Designing a nanobody against the RNA-binding protein KhpA

The target is KhpA, a bacterial RNA-binding protein, and the sequence used here may cover just one domain of it.

Target sequence: MSEALLEHLVRGIVSDQDAVTIAESERHGEPALTVQVAQGDRGAVIGRQGRTIRALEAVLKAAAGQSPVPSLEVVDED

Starting nanobody (VHH): QVQLVESGGGLVQVGGSLRLSCVVSGSDFSGSGIGWYRQAPGKRREMVADIYSLNIMYYAGSVKGRFTISRDNAKKTSYLQMNNVKPEDTGVYYCRLEEEEDYWGQGTQVTVSS

Folding the sequences together gives this model.
């Protein structure tokens, strides 16, 4: 659920929707989500001072209820 | 007054590892994003990694899987762990604190030798 919601939200923000991928990953043995976007879309997803990506995290936390929310790693495609 | 001091730079062999530190003073730190940028000779400064919280990180695609950014809010310090370094990682590494204004350190040189 969290992956599909995140993908939907990010695709609504970026210019190149077809470049968006979401994958499960690990960080120090804990679950994480890796979001890949086109290089030109980094700023849209992150926002100034990370305000946009922090808002995305808040939405994911609200949708998860009591379930843990994995870490978010954002990567551009170079 | 906000000050950022980078350390840990130096000479490292291709495939090796190096850890950079950025100590921040004059700021609360914990509510701010902090990141690392690099500039190679003759090139523009490029973003390498940012950390917005303990759970939200950004990496340039060229360093994903090789570099790890972290922060210790109690020590007001950010770390950049550089693993499996390549010649293209050579440059001056700067830390940046994003608040109302952007604050920059003076930089630390990293040189990757073959």
């Amino acid at each position: 659920m969290s992956e599909a919601l995140l993908e939907h939200l990010v695709r609504g923000i970026v210019s190149d929707q077809d470049a968006v991928t979401i994958a499960e990953s690990e960080r120090h043995g804990e679950p994480a989500l890796t979001v890949q976007v086109a290089q030109g879309d980094r700023g849209a997803v992150i926002g100034r001072q990370g305000r946009t990506i922090r808002a995305l995290e808040a939405v994911l936390k609200a949708a998860a209820g009591q379930s843990p929310v994995p870490s978010l790693e954002v990567v551009d495609e170079d | 007054q906000v000050q950022l001091v980078e350390s840990g730079g130096g000479l490292v062999q291709v495939g090796g590892s190096l850890r950079l530190s950025c100590v921040v003073s004059g700021s609360d730190f914990s509510g701010s994003g902090i990141g690392w940028y690099r500039q190679a000779p003759g090139k523009r400064r490029e973003m390498v990694a940012d950390i917005y919280s303990l759970n939200i990180m950004y990496y340039a695609g060229s360093v994903k899987g090789r570099f790890t950014i972290s922060r210790d809010n109690a020590k007001k310090t950010s770390y950049l762990q550089m693993n499996n370094v390549k010649p293209e990682d050579t440059g001056v590494y700067y830390c940046r604190l994003e608040e109302e204004e952007d604050y920059w350190g003076q930089g630390t040189q990293v040189t990757v030798s073959s």

The site spans a helical surface of the target, including Arg42, Ile46, Ile53, Arg54 and Glu57, and the neighbouring strand from Ser71 to Asp76. Arg27 and the loop at Gln49 and Gly50 also contribute. Numbering is sequential along each chain and follows no antibody scheme. All structures and binding outcomes here are computer predictions, not measurements. Each trial makes one change to the running best, initially the starting nanobody.

Trial 1. After changing Tyr52 to Met in CDR2, the binder is predicted to hold the target more loosely than the running best does. The tyrosine lies against the target's Ile46, Gln49 and Gly50, and its backbone hydrogen-bonds to Arg54. The methionine variant has no reliable pose, but a flexible chain may be a poor substitute for tyrosine's broad, flat shape.

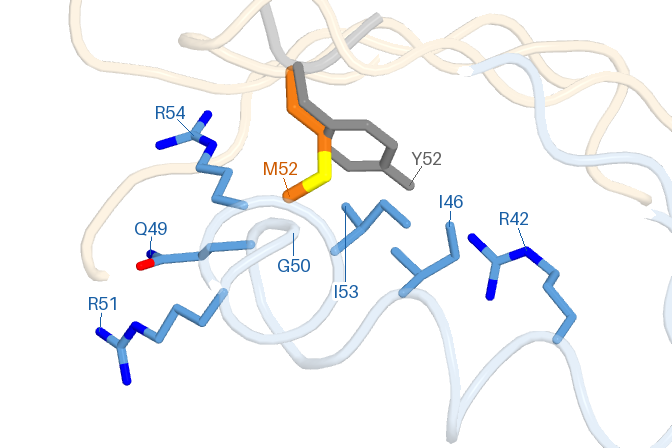
Tyr52 to Met, laid onto the earlier pose near Ile46, Gln49, Gly50 and Arg54, with the old side chain gray, the new one orange and target residues blue. Only one of the repeated predictions is pictured each time, with dashes for its possible hydrogen bonds; only those that persist from model to model count as bonds in the text.

Trial 2. The thing to know about Ile56 to Tyr, in CDR2, is that it weakens the predicted interaction. Isoleucine nestles against Ile53, Arg54 and Glu57 on the target's helix. With tyrosine, the model cannot place the binder with confidence. The ring is plausibly too bulky for this space, and Ile56 stays for now.

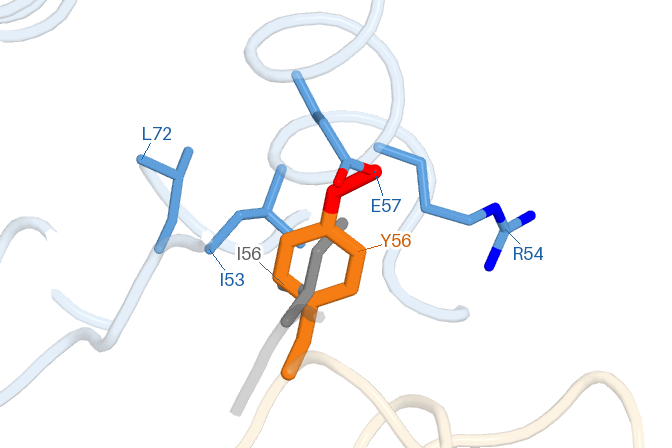
Ile56 to Tyr, with the target's Ile53, Arg54, Glu57 and Leu72.

Trial 3. The Met57 to Ile change in CDR2 hurts predicted binding. Methionine rests on the target's Arg27 and Glu73, while its backbone pairs with those of Leu72 and Val74, as adjacent strands do in a sheet. No trustworthy pose emerges for isoleucine. It normally suits strands, so the likelier problem is losing methionine's long, unbranched reach.

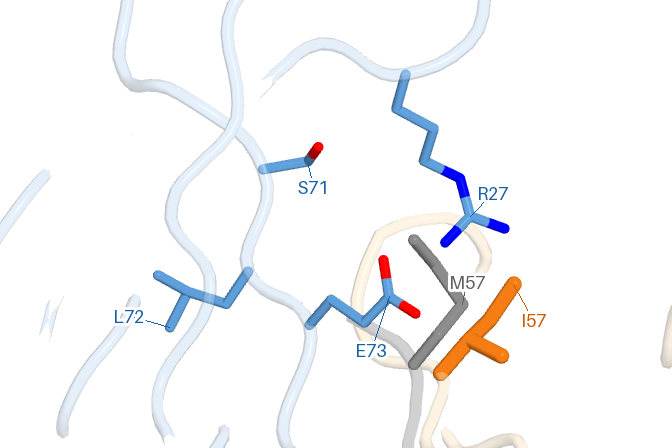
Met57 to Ile, with the target's Arg27, Ser71, Leu72 and Glu73.

Trial 4. If you change Ile56 to Leu, predicted binding goes up sharply. Leucine keeps the contacts with the target's Ile53, Arg54 and Glu57 and adds Leu72. Nearby, the binder's Tyr52 now leans on Arg54, its Ser53 hydrogen-bonds to Glu57, and its Tyr58 reaches Ile53. Leucine is the same size as isoleucine but branches farther from the backbone, which seems to seat CDR2 better without tyrosine's bulk. This becomes the running best.

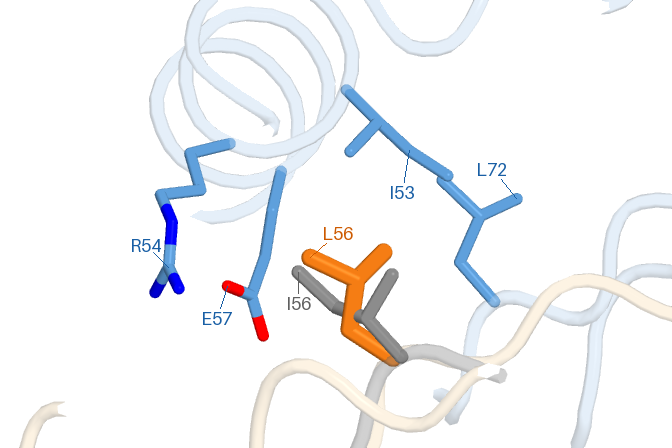
Ile56 to Leu, with the target's Ile53, Arg54, Glu57 and Leu72.

Trial 5. With Tyr52 changed to Phe, the modelled binder holds on far more loosely than the running best. Tyrosine now touches the target's Ile46, Gly50, Ile53 and Arg54, whereas phenylalanine yields no dependable pose. Only the hydroxyl is missing, so a ring alone appears insufficient. The contacts don't say why, since the hydrogen bond to Arg54 comes from the binder's backbone.

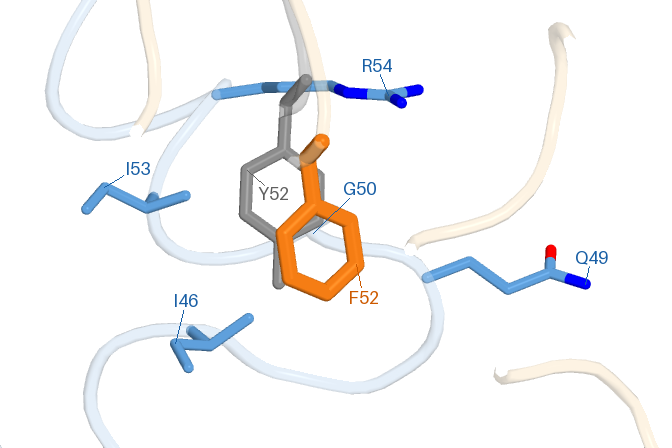
Tyr52 to Phe, with the target's Ile46, Gly50, Ile53 and Arg54.

Trial 6. Changing the binder's Ser53 to Thr, in CDR2, strengthens the predicted interaction. Both side chains hydrogen-bond to the target's Glu57, so the contacts don't explain the gain. Threonine's extra methyl may steady the loop while keeping a small hydroxyl donor beside the carboxylate. Thr53 joins Leu56 in the running best.

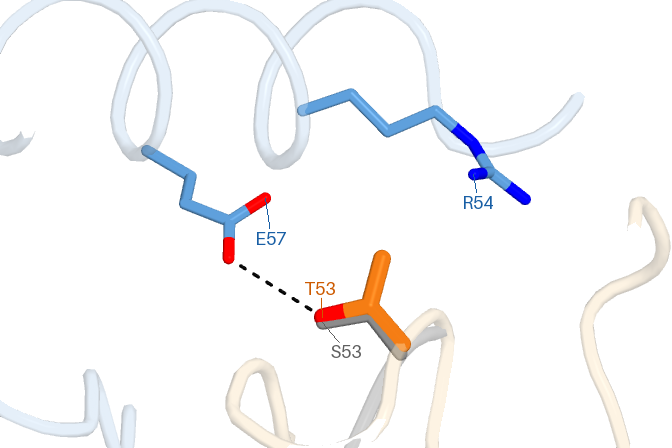
Ser53 to Thr, with the target's Arg54 and Glu57.

Trial 7. The Tyr58 to Asp change in CDR2 badly hurts predicted binding. Tyrosine bridges the target's helical surface and strand, contacting Arg42, Val45, Ile46, Ile53 and Val74 and hydrogen-bonding to Asp76. The aspartate variant cannot be placed reliably. It presumably leaves that largely hydrophobic patch unfilled and brings a negative charge near Asp76.

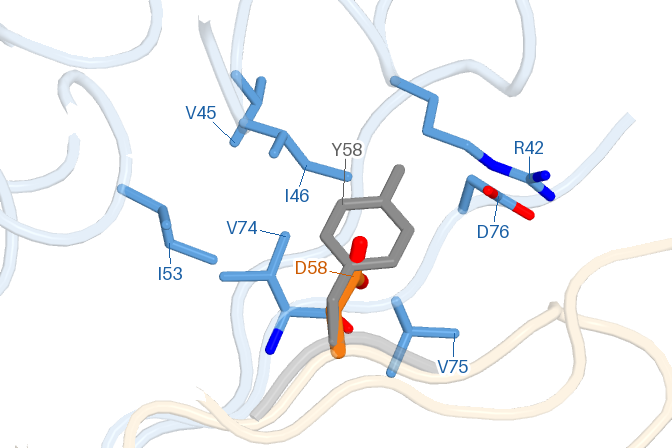
Tyr58 to Asp, laid onto the earlier pose near the target's Arg42, Ile46, Val74 and Asp76.

Trial 8. If you change the binder's Thr53 to His, predicted binding drops steeply. Threonine hydrogen-bonds to the target's Glu57, but with histidine the pose becomes uncertain. Histidine can donate a hydrogen bond too, so its size or geometry is the more likely obstacle where serine and threonine both fit.

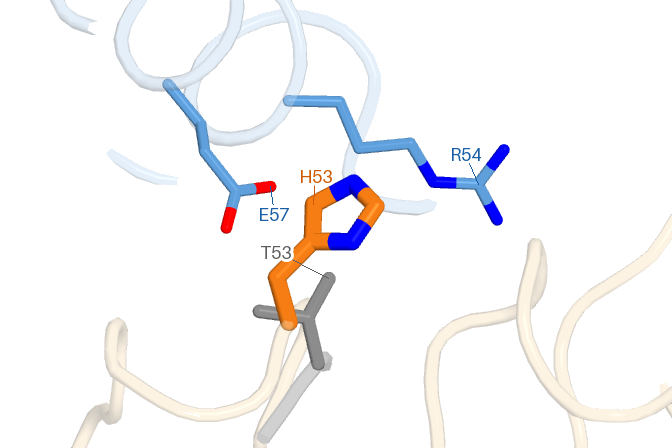
Thr53 to His, with the target's Arg54 and Glu57.

Trial 9. After Ile51 to Asp in CDR2, the binder's predicted grip is much looser than that of the running best. Isoleucine only grazes the target's Arg27, yet the variant has no convincing pose, so direct contacts explain little. This position usually faces a nanobody's core, where a charge could disturb the support for CDR2.

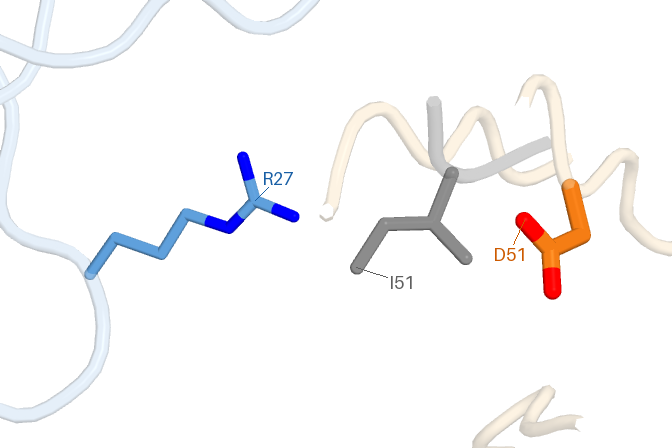
Ile51 to Asp, with the target's Arg27.

Trial 10. Swapping Tyr59 to Glu, in CDR2, greatly weakens the modelled interaction. The tyrosine lies along the target's Glu73, and its backbone pairs with those of Val74 and Asp76. With glutamate, the model settles on no clear arrangement. Losing the ring and putting like charges together could both disrupt the strand pairing.

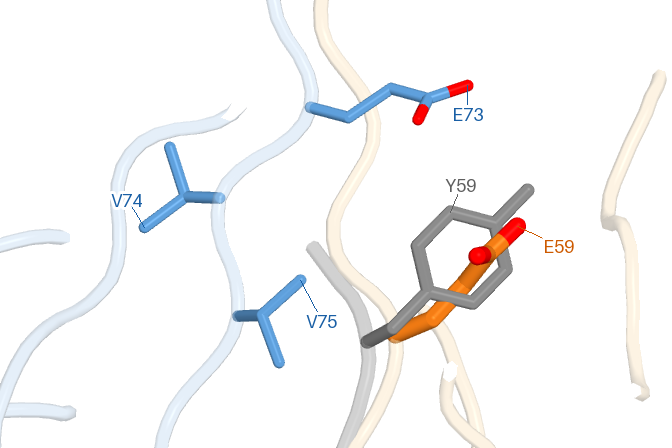
Tyr59 to Glu, laid onto the earlier pose near the target's Glu73, Val74 and Val75.

Trial 11. The Tyr58 to Phe change does heavy damage to predicted binding. Phenylalanine should suit the target's Val45, Ile46, Ile53 and Val74, but it cannot make tyrosine's hydrogen bond to Asp76, and no secure pose results. Because the hydroxyl is the only difference, that bond looks important alongside the ring's hydrophobic contacts.

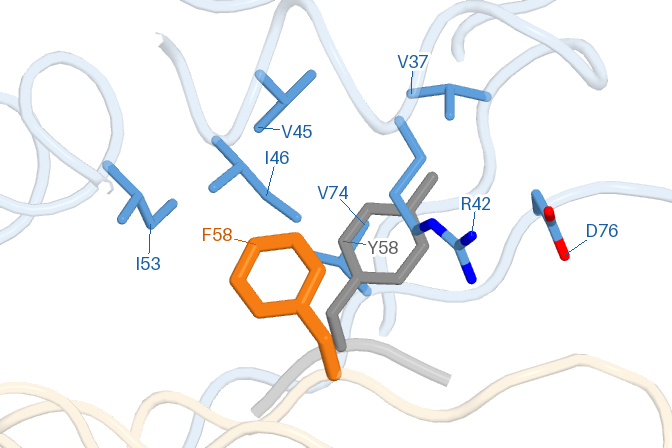
Tyr58 to Phe, with the target's Val45, Ile46, Ile53, Val74 and Asp76.

Trial 12. If you change Asn55 to Thr in CDR2, predicted binding goes up. Asparagine hydrogen-bonds to the target's Ser71, whereas threonine bonds to Glu57 instead. Both touch Ser71 and pair with Leu72 through the backbone. A charged carboxylate may be the better partner, and the new bond lets one residue link the target's helix and strand. Thr55 is carried forward with Thr53 and Leu56.

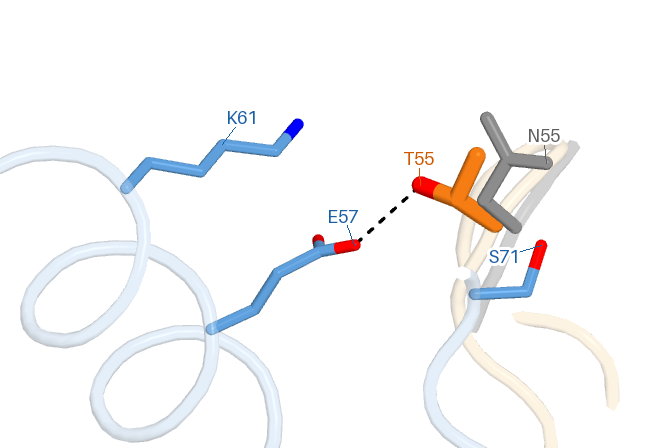
Asn55 to Thr, with the target's Glu57, Lys61 and Ser71.

Trial 13. With Glu98 changed to Gln in CDR3, the binder is expected to hold on about as tightly as the running best. Glutamate touches the target's Gln49 and hydrogen-bonds to its backbone, while glutamine makes no lasting contact. Those contacts evidently add little, perhaps because they are exposed to water. Glu98 is retained.

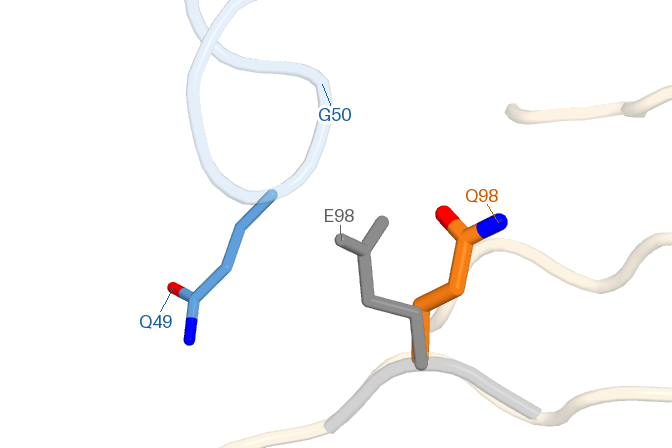
Glu98 to Gln, with the target's Gln49 and Gly50.

Trial 14. The thing to know about Tyr58 to Glu is that it severely weakens the predicted interaction. Tyrosine covers the patch around the target's Ile46 and Val74 and bonds to Asp76, while glutamate gives no credible pose. It reaches farther than aspartate, but likewise offers neither a ring nor a hydrogen-bond donor, which probably explains the shared result.

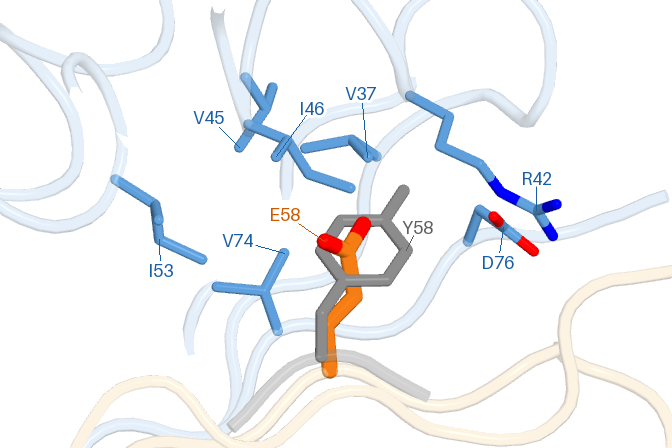
Tyr58 to Glu, with the target's Arg42, Ile46, Val74 and Asp76.

Trial 15. The Ser32 to Asp change in CDR1 is roughly neutral for predicted binding. Serine and aspartate each just brush the target's Arg54. Opposite charges could attract here, but no salt bridge appears, perhaps because the position is too peripheral. The running best keeps Ser32.

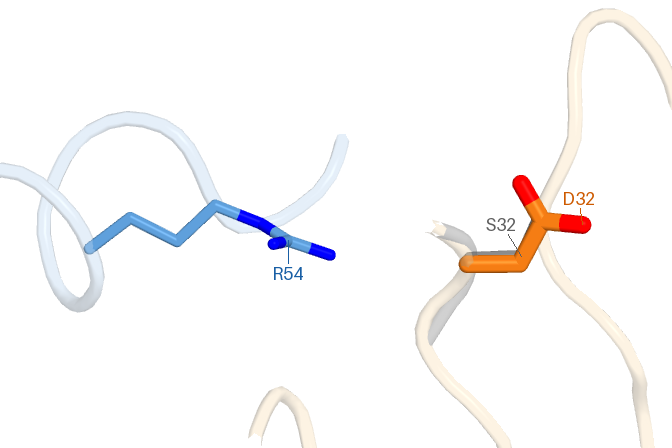
Ser32 to Asp, with the target's Arg54.

Trial 16. If you change Leu54 to Tyr in CDR2, predicted binding stays about where it is. Either side chain has only glancing contact with the target's Arg27. The position seems open enough to take a ring without gaining from it, and Leu54 stays.

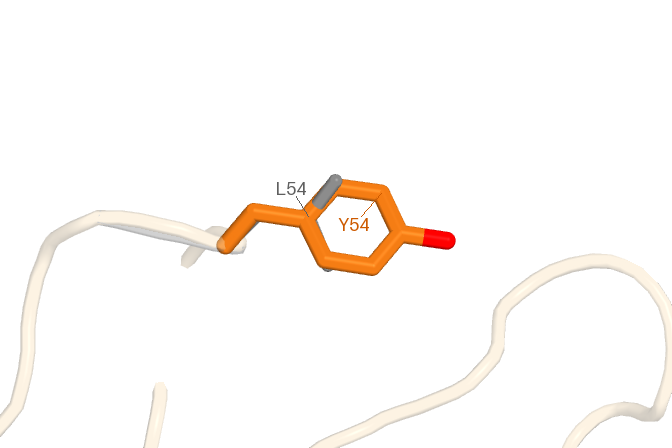
Leu54 to Tyr, with no target residue close enough to be drawn.

The best design overall comes from trial 12 and combines Ser53 to Thr, Asn55 to Thr and Ile56 to Leu. It has a confidently modelled interface and is predicted to bind far better than the starting nanobody.

Final sequence: QVQLVESGGGLVQVGGSLRLSCVVSGSDFSGSGIGWYRQAPGKRREMVADIYTLTLMYYAGSVKGRFTISRDNAKKTSYLQMNNVKPEDTGVYYCRLEEEEDYWGQGTQVTVSS

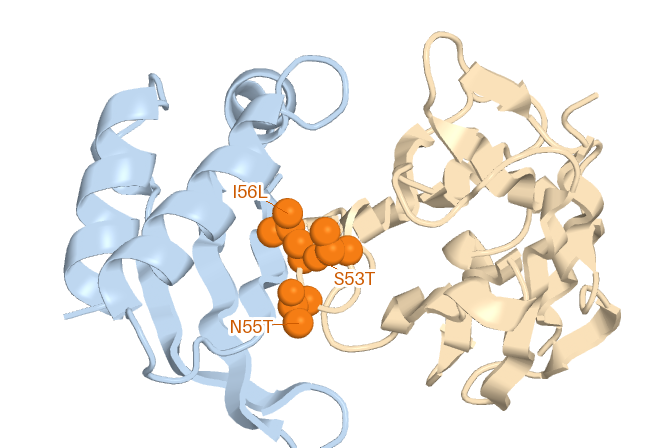
The final complex, with the target pale blue, the binder pale orange and side chains that differ from the start as orange spheres.

For this target, the predictions favor an interface carried by CDR2, with the backbones of binder residues 55, 57 and 59 paired along the target's strand from Leu72 to Asp76. Among the side chains tried, they prefer leucine at 56 to fit between the target's Ile53 and Leu72, and tyrosine at 58 to cover the hydrophobic patch and bond to Asp76. They also favor tyrosine at 52 against Ile46 and Gly50, and methionine at 57 and tyrosine at 59 beside Glu73.

Near the target's Glu57, small hydroxyl side chains do best, with threonine preferred at binder positions 53 and 55, although only Thr55 clearly holds that hydrogen bond in the final model. The binder's Ile51 is worth keeping, probably for structural support, while positions 32, 54 and 98 tolerate the changes tried without gain. The predictions argue against rings at 53 or 56, isoleucine at 57, acidic residues at 51, 58 or 59, and removing the hydroxyl from Tyr52 or Tyr58.